Nanobody design against toluene monooxygenase

We start with a nanobody modelled against toluene monooxygenase from Actinomycetota, its CDR3 loop lying along a target strand and reaching a nearby helix. Every structure and binding effect here is predicted by computation rather than measured.

The target, possibly a single domain of the enzyme: MALMPVQGQVLGDFVINLVPIDSEDSMDVVAEKIAYHSVNRRVAKQDKPLRVRHHGHVLPRDATAESAGVGALDYLEAFYSDGAP

The starting binder: QVQLVESGGGLVQAGGSLRLSCAASGSISSFDVVGWYRQAPGKQRELVAAITSGGSTGYADSVKGRFTISRGNAKNTVYLQMNSLSVEDTAVYYCAASKLGPYGANLGGEENSYWGQGTQVTVSS

This is the structural model for those sequences.
């Protein structure tokens, strides 16, 4: 397991977490890790997919942290998508 | 129980270099990450560099290519080499040893970390 800390925040939360991800984690897995301490606490859970935004771009759900070029300590925002794939 | 002490700060001319040390009074091997943070006057504390227990490193965009974090062989000392310093790097620098768990922890949170008392870095133009 290649531990890589990133700065993760759920849209609507004021808390930023330092989140350990694996370079091979998909963006779905990354989003779940970012959401773990925020959703059902400061942000309501929604019945929609969580997506990850990196440097202003929404990343494909099946992209890995490595393939998407996510680096250690990069800021990632997780947000509920209104249906975009 | 761990105590952390930062050293190596001081006054340096722009373009210069400093090496900060973070010495631990005990083992920090049980922590997931040791990070260097900084806080400039009137600003919030920010994470600038981190090293994991496995040796992986990461840097804030503002310091990439200029700063290098490393760990001493005994795993009780963590260093921050700071090159090409500018006035914007002026801040109090803190080290912290943190437990993240599998899903992370609050950035800069006090409940999951042991903090040093800080060392001042001042960069003159």

Numbering runs sequentially along each chain, without an antibody scheme. In CDR3, binder Ala105 and Leu107 pair backbone to backbone with target Leu18 and Ile16, while binder Gly104 and Asn106 make backbone hydrogen bonds with target His37 and Asn17. Binder Leu100 rests against target Leu18 and Pro20, and binder Tyr103 against target Lys33 and Tyr36.

Elsewhere, binder Leu47 and Ala50 meet target Leu73, and binder Thr52 covers target Leu3 and Pro5. Target Asp74 forms a salt bridge with binder Lys64, but also lies near the similarly charged binder Asp61.

Is the interaction with the target likely to be reinforced by Ala105Val in CDR3? Yes, it is predicted to strengthen, and the change is carried forward. Valine keeps alanine's backbone hydrogen bond with target Leu18, so no new contact explains the gain. Its branched side chain favors an extended backbone, which may steady the pairing with the target strand.

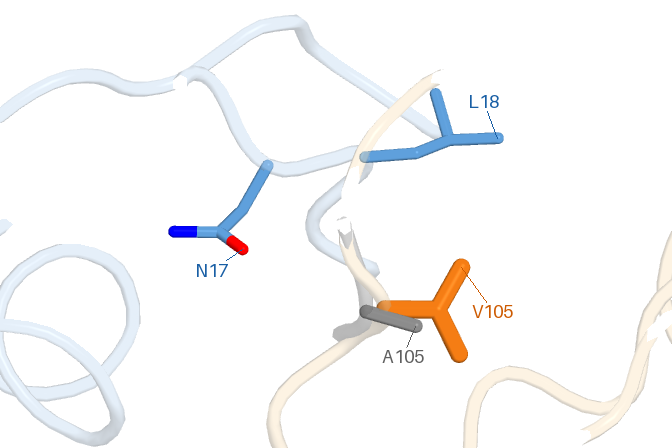
Ala105Val beside target Asn17 and Leu18, with the old side chain gray, the new one orange and target residues blue. Dashes in these pictures mark polar contacts in a single prediction; the description keeps to bonds found in a majority of the models.

Does Gly104Glu, next door, leave binding intact? No, it severely impairs predicted binding, and glycine stays. The backbone hydrogen bond with target His37 disappears, and the binder sits differently, with glutamate only grazing target Tyr36. This part of the loop may need glycine's small size or its unusual backbone freedom.

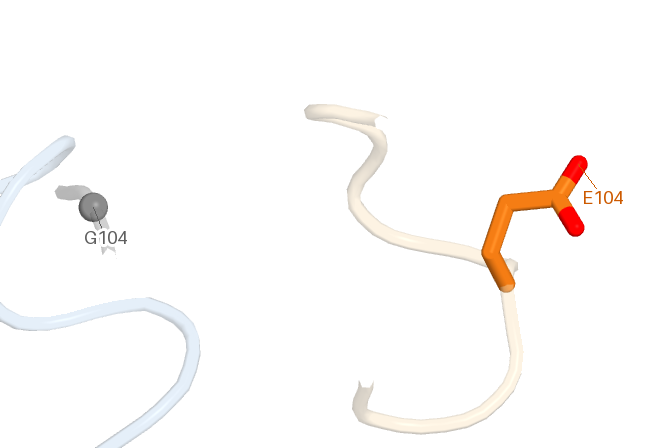
Gly104Glu, with the old binder laid onto the new pose and no target residue near enough to draw.

True or false: Gly58Gln in CDR2 would cost the binder some of its binding. True, predicted binding falls, and the candidate is set aside. Glycine lightly brushes target Ala72 and Leu73, whereas glutamine presses against both. More contact need not help, perhaps because a side chain crowds this target loop.

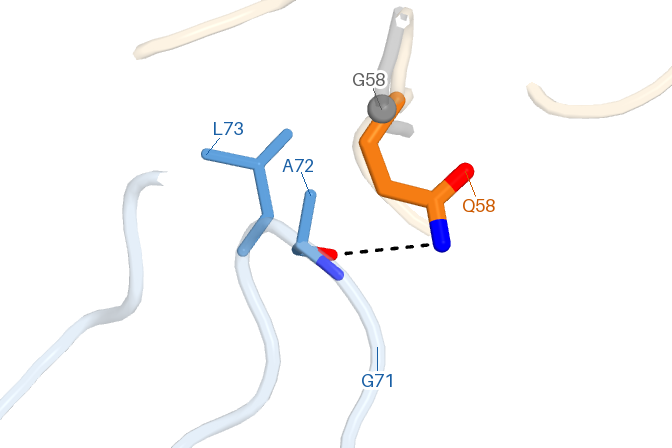
Gly58Gln beside target Gly71, Ala72 and Leu73.

What would you expect from Leu100Asn in CDR3? Expect roughly unchanged binding, so leucine stays. Its contacts with target Leu18 and Pro20 vanish, and the polar asparagine finds no lasting partner. The binder shifts, losing hydrogen bonds with target His37 and Ile16, but binder Val33 takes over Leu18 and Pro20 while binder Leu47 reaches target Gln7. These gains may offset the losses.

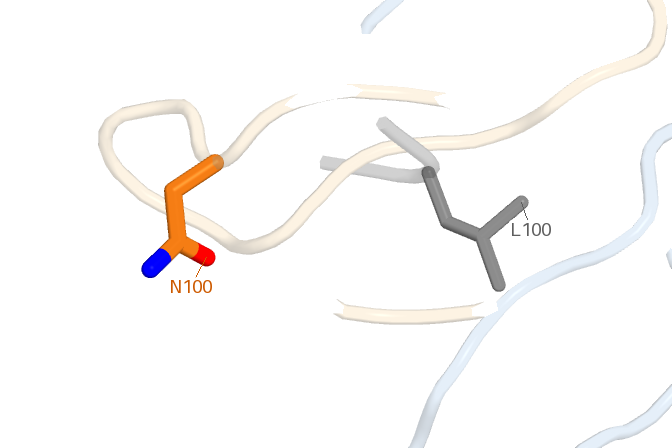
Leu100Asn, with the old binder laid onto the new pose and no target residue near enough to draw.

Tighter or looser predicted binding after Gly58Glu? Much looser, and we keep glycine. Glutamate leans on target Leu73, which glycine only skimmed, but binder Leu47 and Ala50 lose that residue, and binder Tyr103 loses target Lys33. New contacts, including some with target Pro5, do not compensate. A negative charge near target Asp74 may add repulsion to crowding.

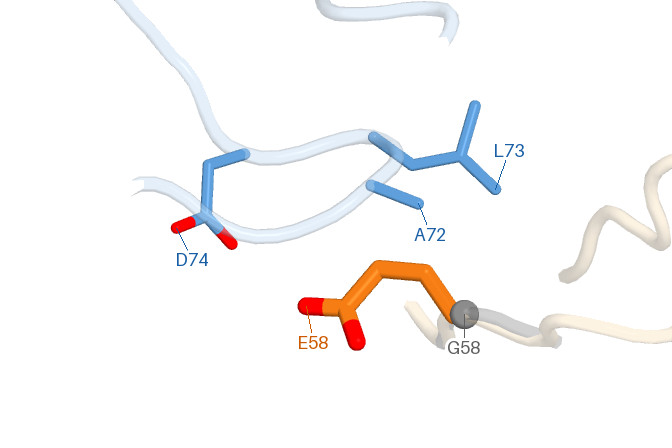
Gly58Glu near target Ala72, Leu73 and Asp74, with the old binder laid onto the new pose.

Is Asn106Phe in CDR3 likely to reinforce the interaction? No, it is predicted to undermine it badly and is dropped. In the best design so far, asparagine lightly contacts target Val15, Ile16 and Asn17. The candidate cannot be placed reliably, so we have no new contacts to interpret, though a bulky ring may fit poorly beside the strand.

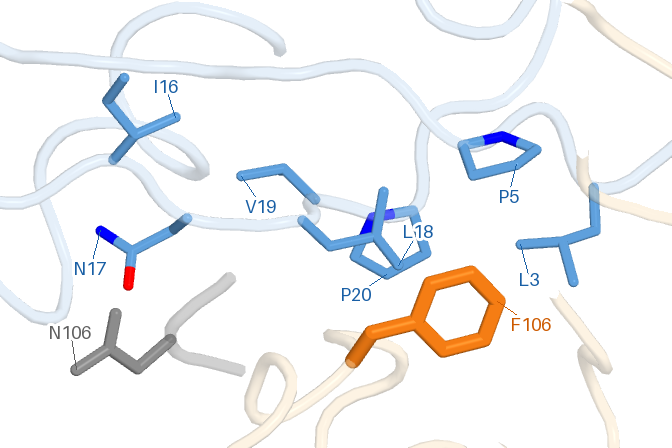
Asn106Phe laid onto the earlier pose, with target residues including Ile16, Asn17 and Leu18.

Does Pro102Glu in CDR3 leave binding intact? Yes, predicted binding is essentially untouched, and the candidate is not adopted. Proline and glutamate both just skim target Pro20 and Lys33, and no salt bridge appears. Proline's rigid ring seems dispensable here.

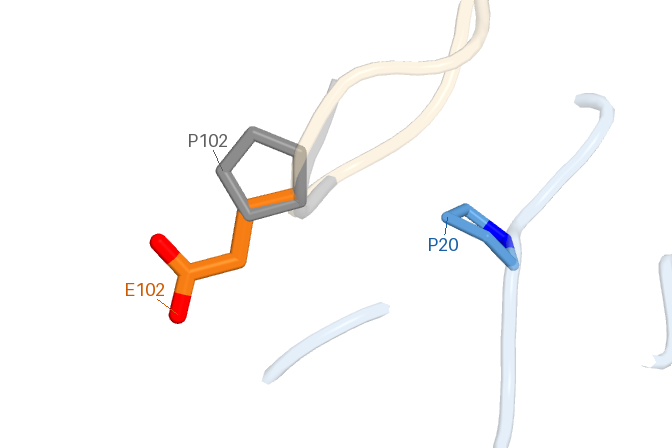
Pro102Glu beside target Pro20.

True or false: Tyr59Met in CDR2 would cost some binding. False; predicted binding is retained, though without a gain, so tyrosine stays. Either side chain makes only glancing contact with target Leu73, suggesting that the aromatic ring contributes little to the interface.

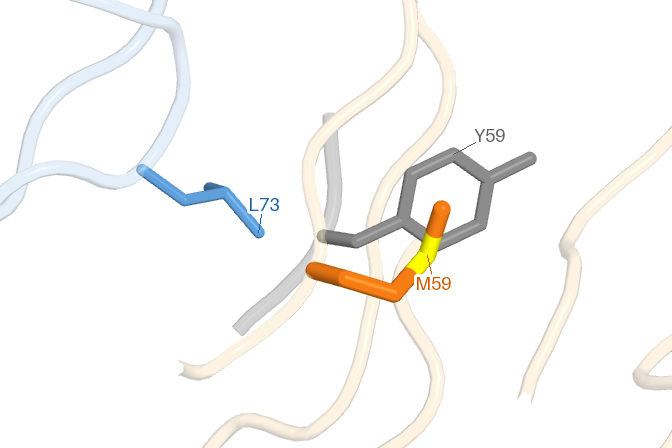
Tyr59Met beside target Leu73.

What would you expect if Pro102Ile and Tyr103Leu were applied together? Expect weaker binding, so neither is kept. Unlike the peripheral proline, isoleucine lies against target Leu18 and pairs with its backbone. Leucine meets target His37 in place of tyrosine's partners, Lys33 and Tyr36. The binder shifts, and its Leu100 leaves target Leu18 and Pro20. Losing the broad ring against the helix may matter, but we cannot separate the changes.

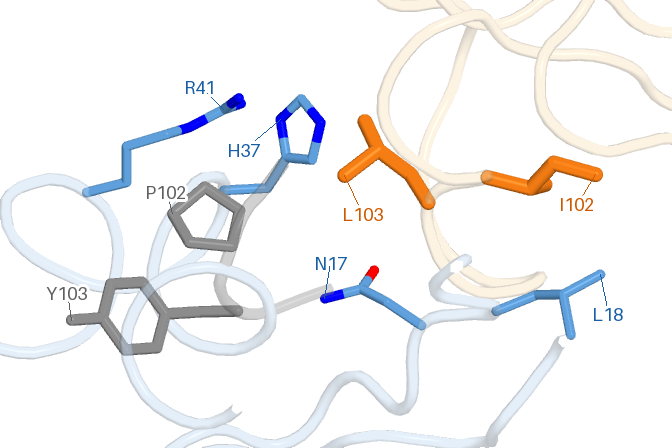
Pro102Ile and Tyr103Leu near target Asn17, Leu18, His37 and Arg41, with the old binder laid onto the new pose.

Tighter or looser after Val105Phe? Far looser, the prediction says, and valine stays. Phenylalanine lies against target Leu18 but gives up the backbone hydrogen bond with it, and binder Thr52 loses target Pro5. The large ring plausibly keeps the backbones from pairing here.

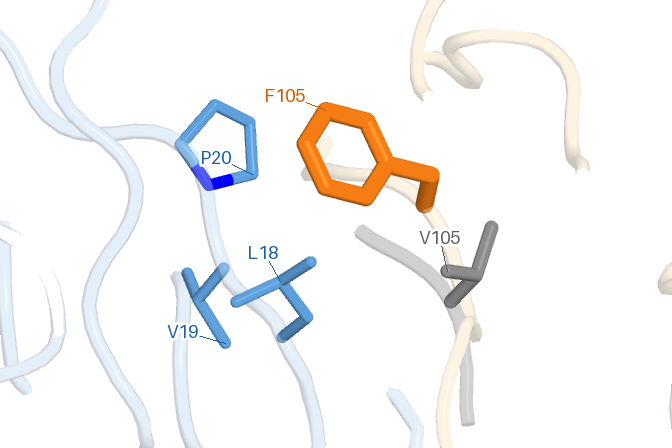
Val105Phe beside target Leu18, Val19 and Pro20.

Is the interaction likely to be reinforced by Asp32Ile in CDR1? No, it is predicted to stay much as it is, and aspartate remains. Aspartate grazes target Leu3, while isoleucine settles on target Pro20 as the binder shifts. Binder Val33 replaces binder Leu100 against target Leu18 and Pro20, which looks like an even trade of hydrophobic contacts.

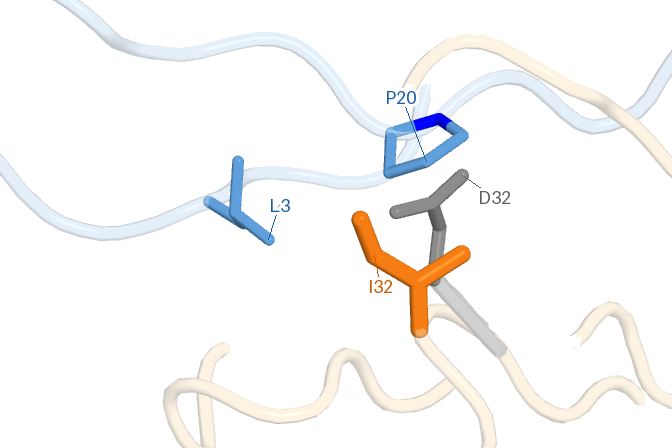
Asp32Ile near target Leu3 and Pro20, with the old binder laid onto the new pose.

Do Asp32Arg and, in CDR2, Thr52Lys leave binding intact? No, together they greatly impair predicted binding and are discarded. Aspartate was near target Leu3 and threonine covered target Leu3 and Pro5, but now no dependable arrangement emerges. Long, positive side chains may suit that hydrophobic patch poorly, although either change could be responsible.

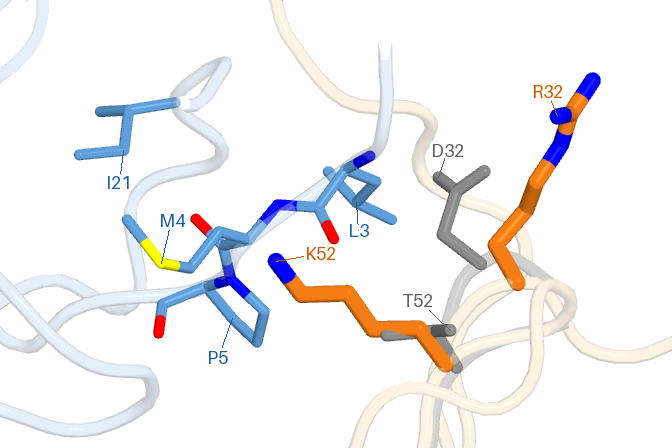
Asp32Arg and Thr52Lys laid onto the earlier pose, with target Leu3, Met4, Pro5 and Ile21.

True or false: Thr57Tyr in CDR2, together with Val105Leu, would cost some binding. True, modelled binding weakens, and neither is kept. Binder position 57 still brushes target Ala72, and position 105 still pairs with the backbone of target Leu18, so the contacts offer no explanation. Leucine favors strands less than valine does, but its effect is not isolated.

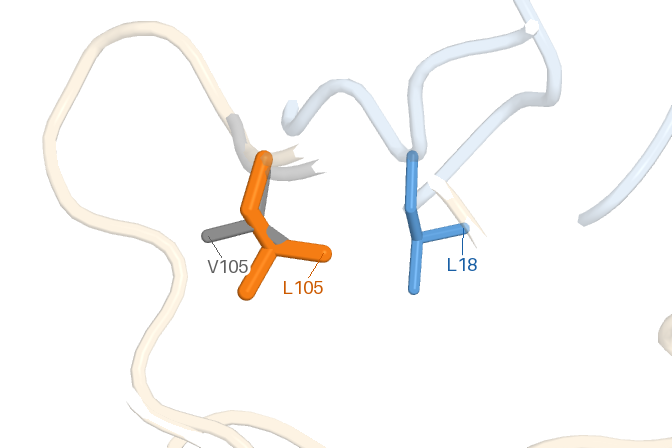
Val105Leu beside target Leu18.

What would you expect from Gly58Thr? Expect weaker binding, with glycine retained. Threonine turns a faint contact with target Leu73 into a close one, while binder Ala50 loses Leu73 and binder Tyr103 loses target Lys33. Gains at target Pro5, Val15 and Leu18 do not rescue it. Even a modest side chain seems to disturb the fit.

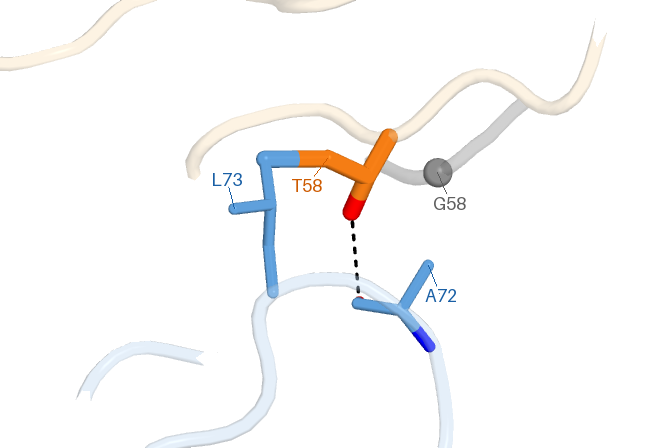
Gly58Thr beside target Ala72 and Leu73.

Tighter or looser predicted binding after Gly104Ile? Looser, so glycine stays. Isoleucine contacts target Leu18 in place of glycine's hydrogen bond with target His37. The binder shifts, and its Val105 loses the backbone pairing with Leu18. Both a charged and a hydrophobic replacement have now moved the binder, suggesting that glycine itself matters.

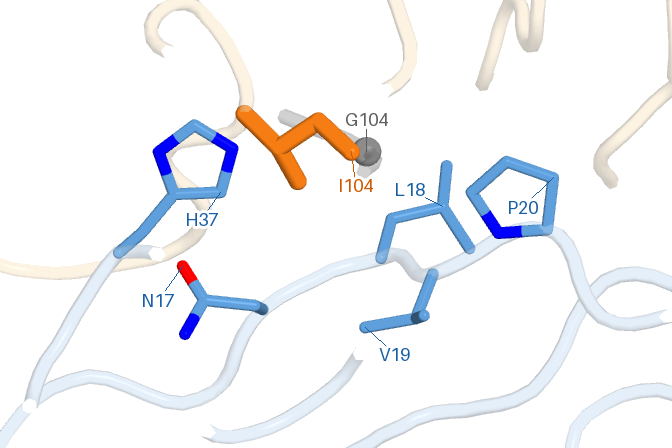
Gly104Ile with target residues including Leu18, Pro20 and His37.

Are Thr52Val and Gly58Phe together likely to reinforce the interaction? No, they are predicted to undermine it, and both are dropped. Valine only grazes target Pro5, where threonine covered Pro5 and Leu3. Phenylalanine engages target Leu73 more closely than glycine did, and binder Asn106 gains target Val15. This fits crowding at position 58, though losing threonine's contacts may contribute.

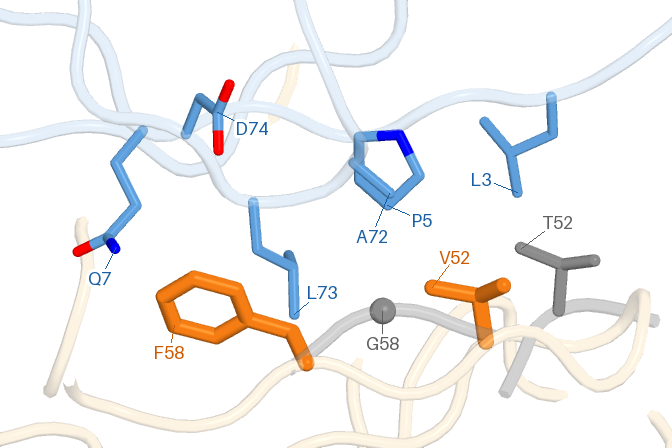
Thr52Val and Gly58Phe with target residues including Leu3, Pro5, Ala72 and Leu73.

Does Gly108Phe in CDR3 leave binding intact? Yes, and it improves predicted binding, joining Ala105Val in the best design so far. Neither glycine nor phenylalanine has a consistent target partner, although binder Leu100 gains target Leu3. The contacts do not clearly explain the benefit; replacing a flexible glycine might act indirectly by restraining the loop.

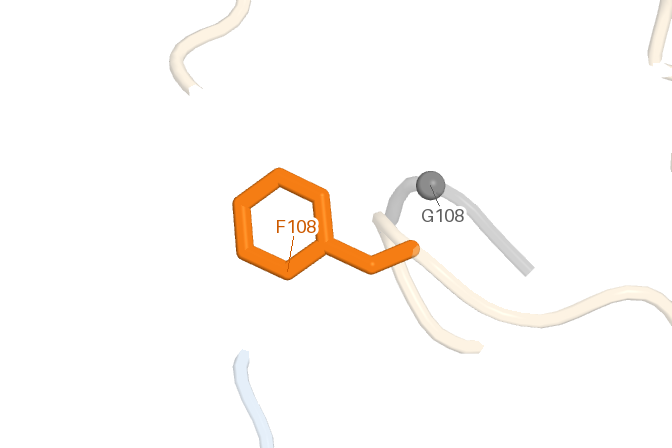
Gly108Phe, with no target residue near enough to draw.

True or false: Ser98Lys with Pro102Glu, both in CDR3, would cost some binding. False; predicted binding improves, and both are carried forward. Lysine just reaches target Leu18, where serine had no stable contact. Glutamate still skims target Pro20 but no longer Lys33, and binder Leu100 loses target Leu3. These contacts explain little. Pro102Glu alone was neutral before Gly108Phe arrived, so lysine or the combination may matter, but lysine is never tested alone.

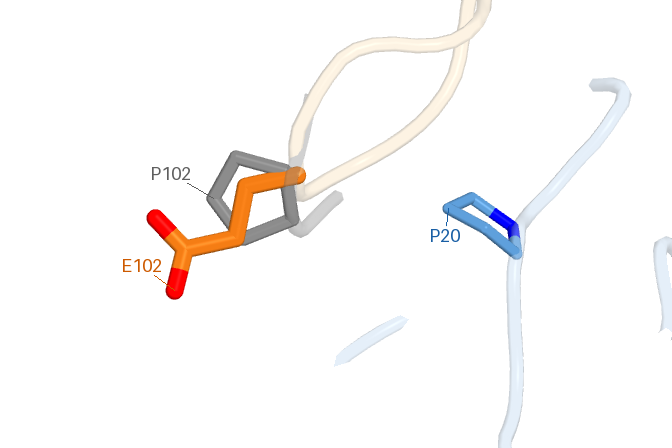
Pro102Glu beside target Pro20.

What would you expect from Val105Tyr together with Asn106Met? Expect much weaker binding, so neither is kept. Valine and asparagine made backbone hydrogen bonds with target Leu18 and Asn17, whereas the candidate has no trustworthy placement. We cannot divide the blame, but the result echoes phenylalanine at each position and suggests limited room along the strand.

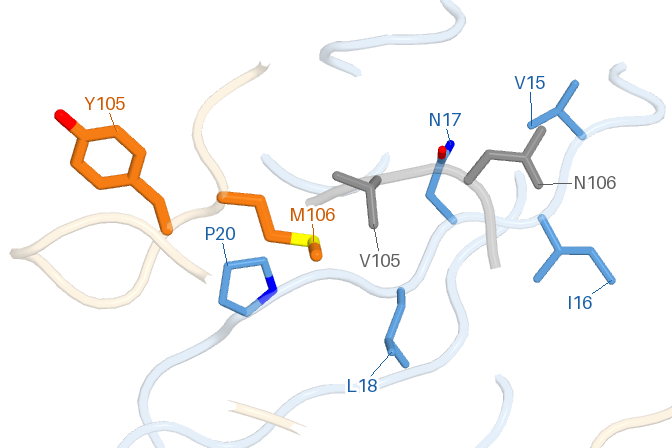
Val105Tyr and Asn106Met laid onto the earlier pose, with target Val15, Ile16, Asn17, Leu18 and Pro20.

The best design overall carries Ser98Lys, Pro102Glu, Ala105Val and Gly108Phe, all in CDR3. It is predicted to bind far better than the start, and its interface is modelled with confidence.

Its sequence: QVQLVESGGGLVQAGGSLRLSCAASGSISSFDVVGWYRQAPGKQRELVAAITSGGSTGYADSVKGRFTISRGNAKNTVYLQMNSLSVEDTAVYYCAAKKLGEYGVNLFGEENSYWGQGTQVTVSS

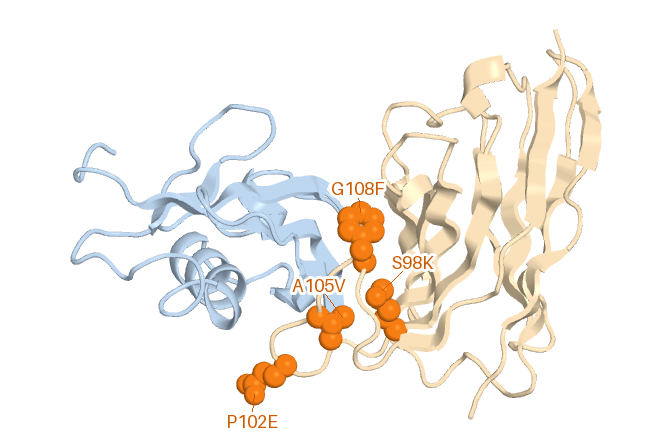
The final complex, with the target pale blue, the binder pale orange and side chains that differ from the start as orange spheres.

So what does this target want from a binder? The predictions favor a CDR3 that hydrogen bonds along target Ile16, Asn17 and Leu18. In the binder, that means compact, branched Val105, small, polar Asn106, and hydrophobic Leu107, which also lies against target Gln7, Ile16 and Leu18. At the helix, they favor binder Gly104 bonding with target His37 and, less certainly, aromatic binder Tyr103 against target Lys33 and Tyr36.

Around this core, modest side chains cover hydrophobic surface. Binder Val33 meets target Pro5 and Leu18, binder Ala50 meets target Leu73, and binder Thr52 meets target Pro5. Binder Leu100 covers target Leu18 and Pro20, though it appears replaceable. The predictions also favor binder Phe108 and the pairing of Lys98 with Glu102, despite their scant direct contact.

They argue against replacing binder Gly58 or Gly104, especially with glutamate, against aromatic bulk at binder positions 105 and 106, and against long positive side chains at 32 and 52 together. An added contact, in these models, is no guarantee of a better fit.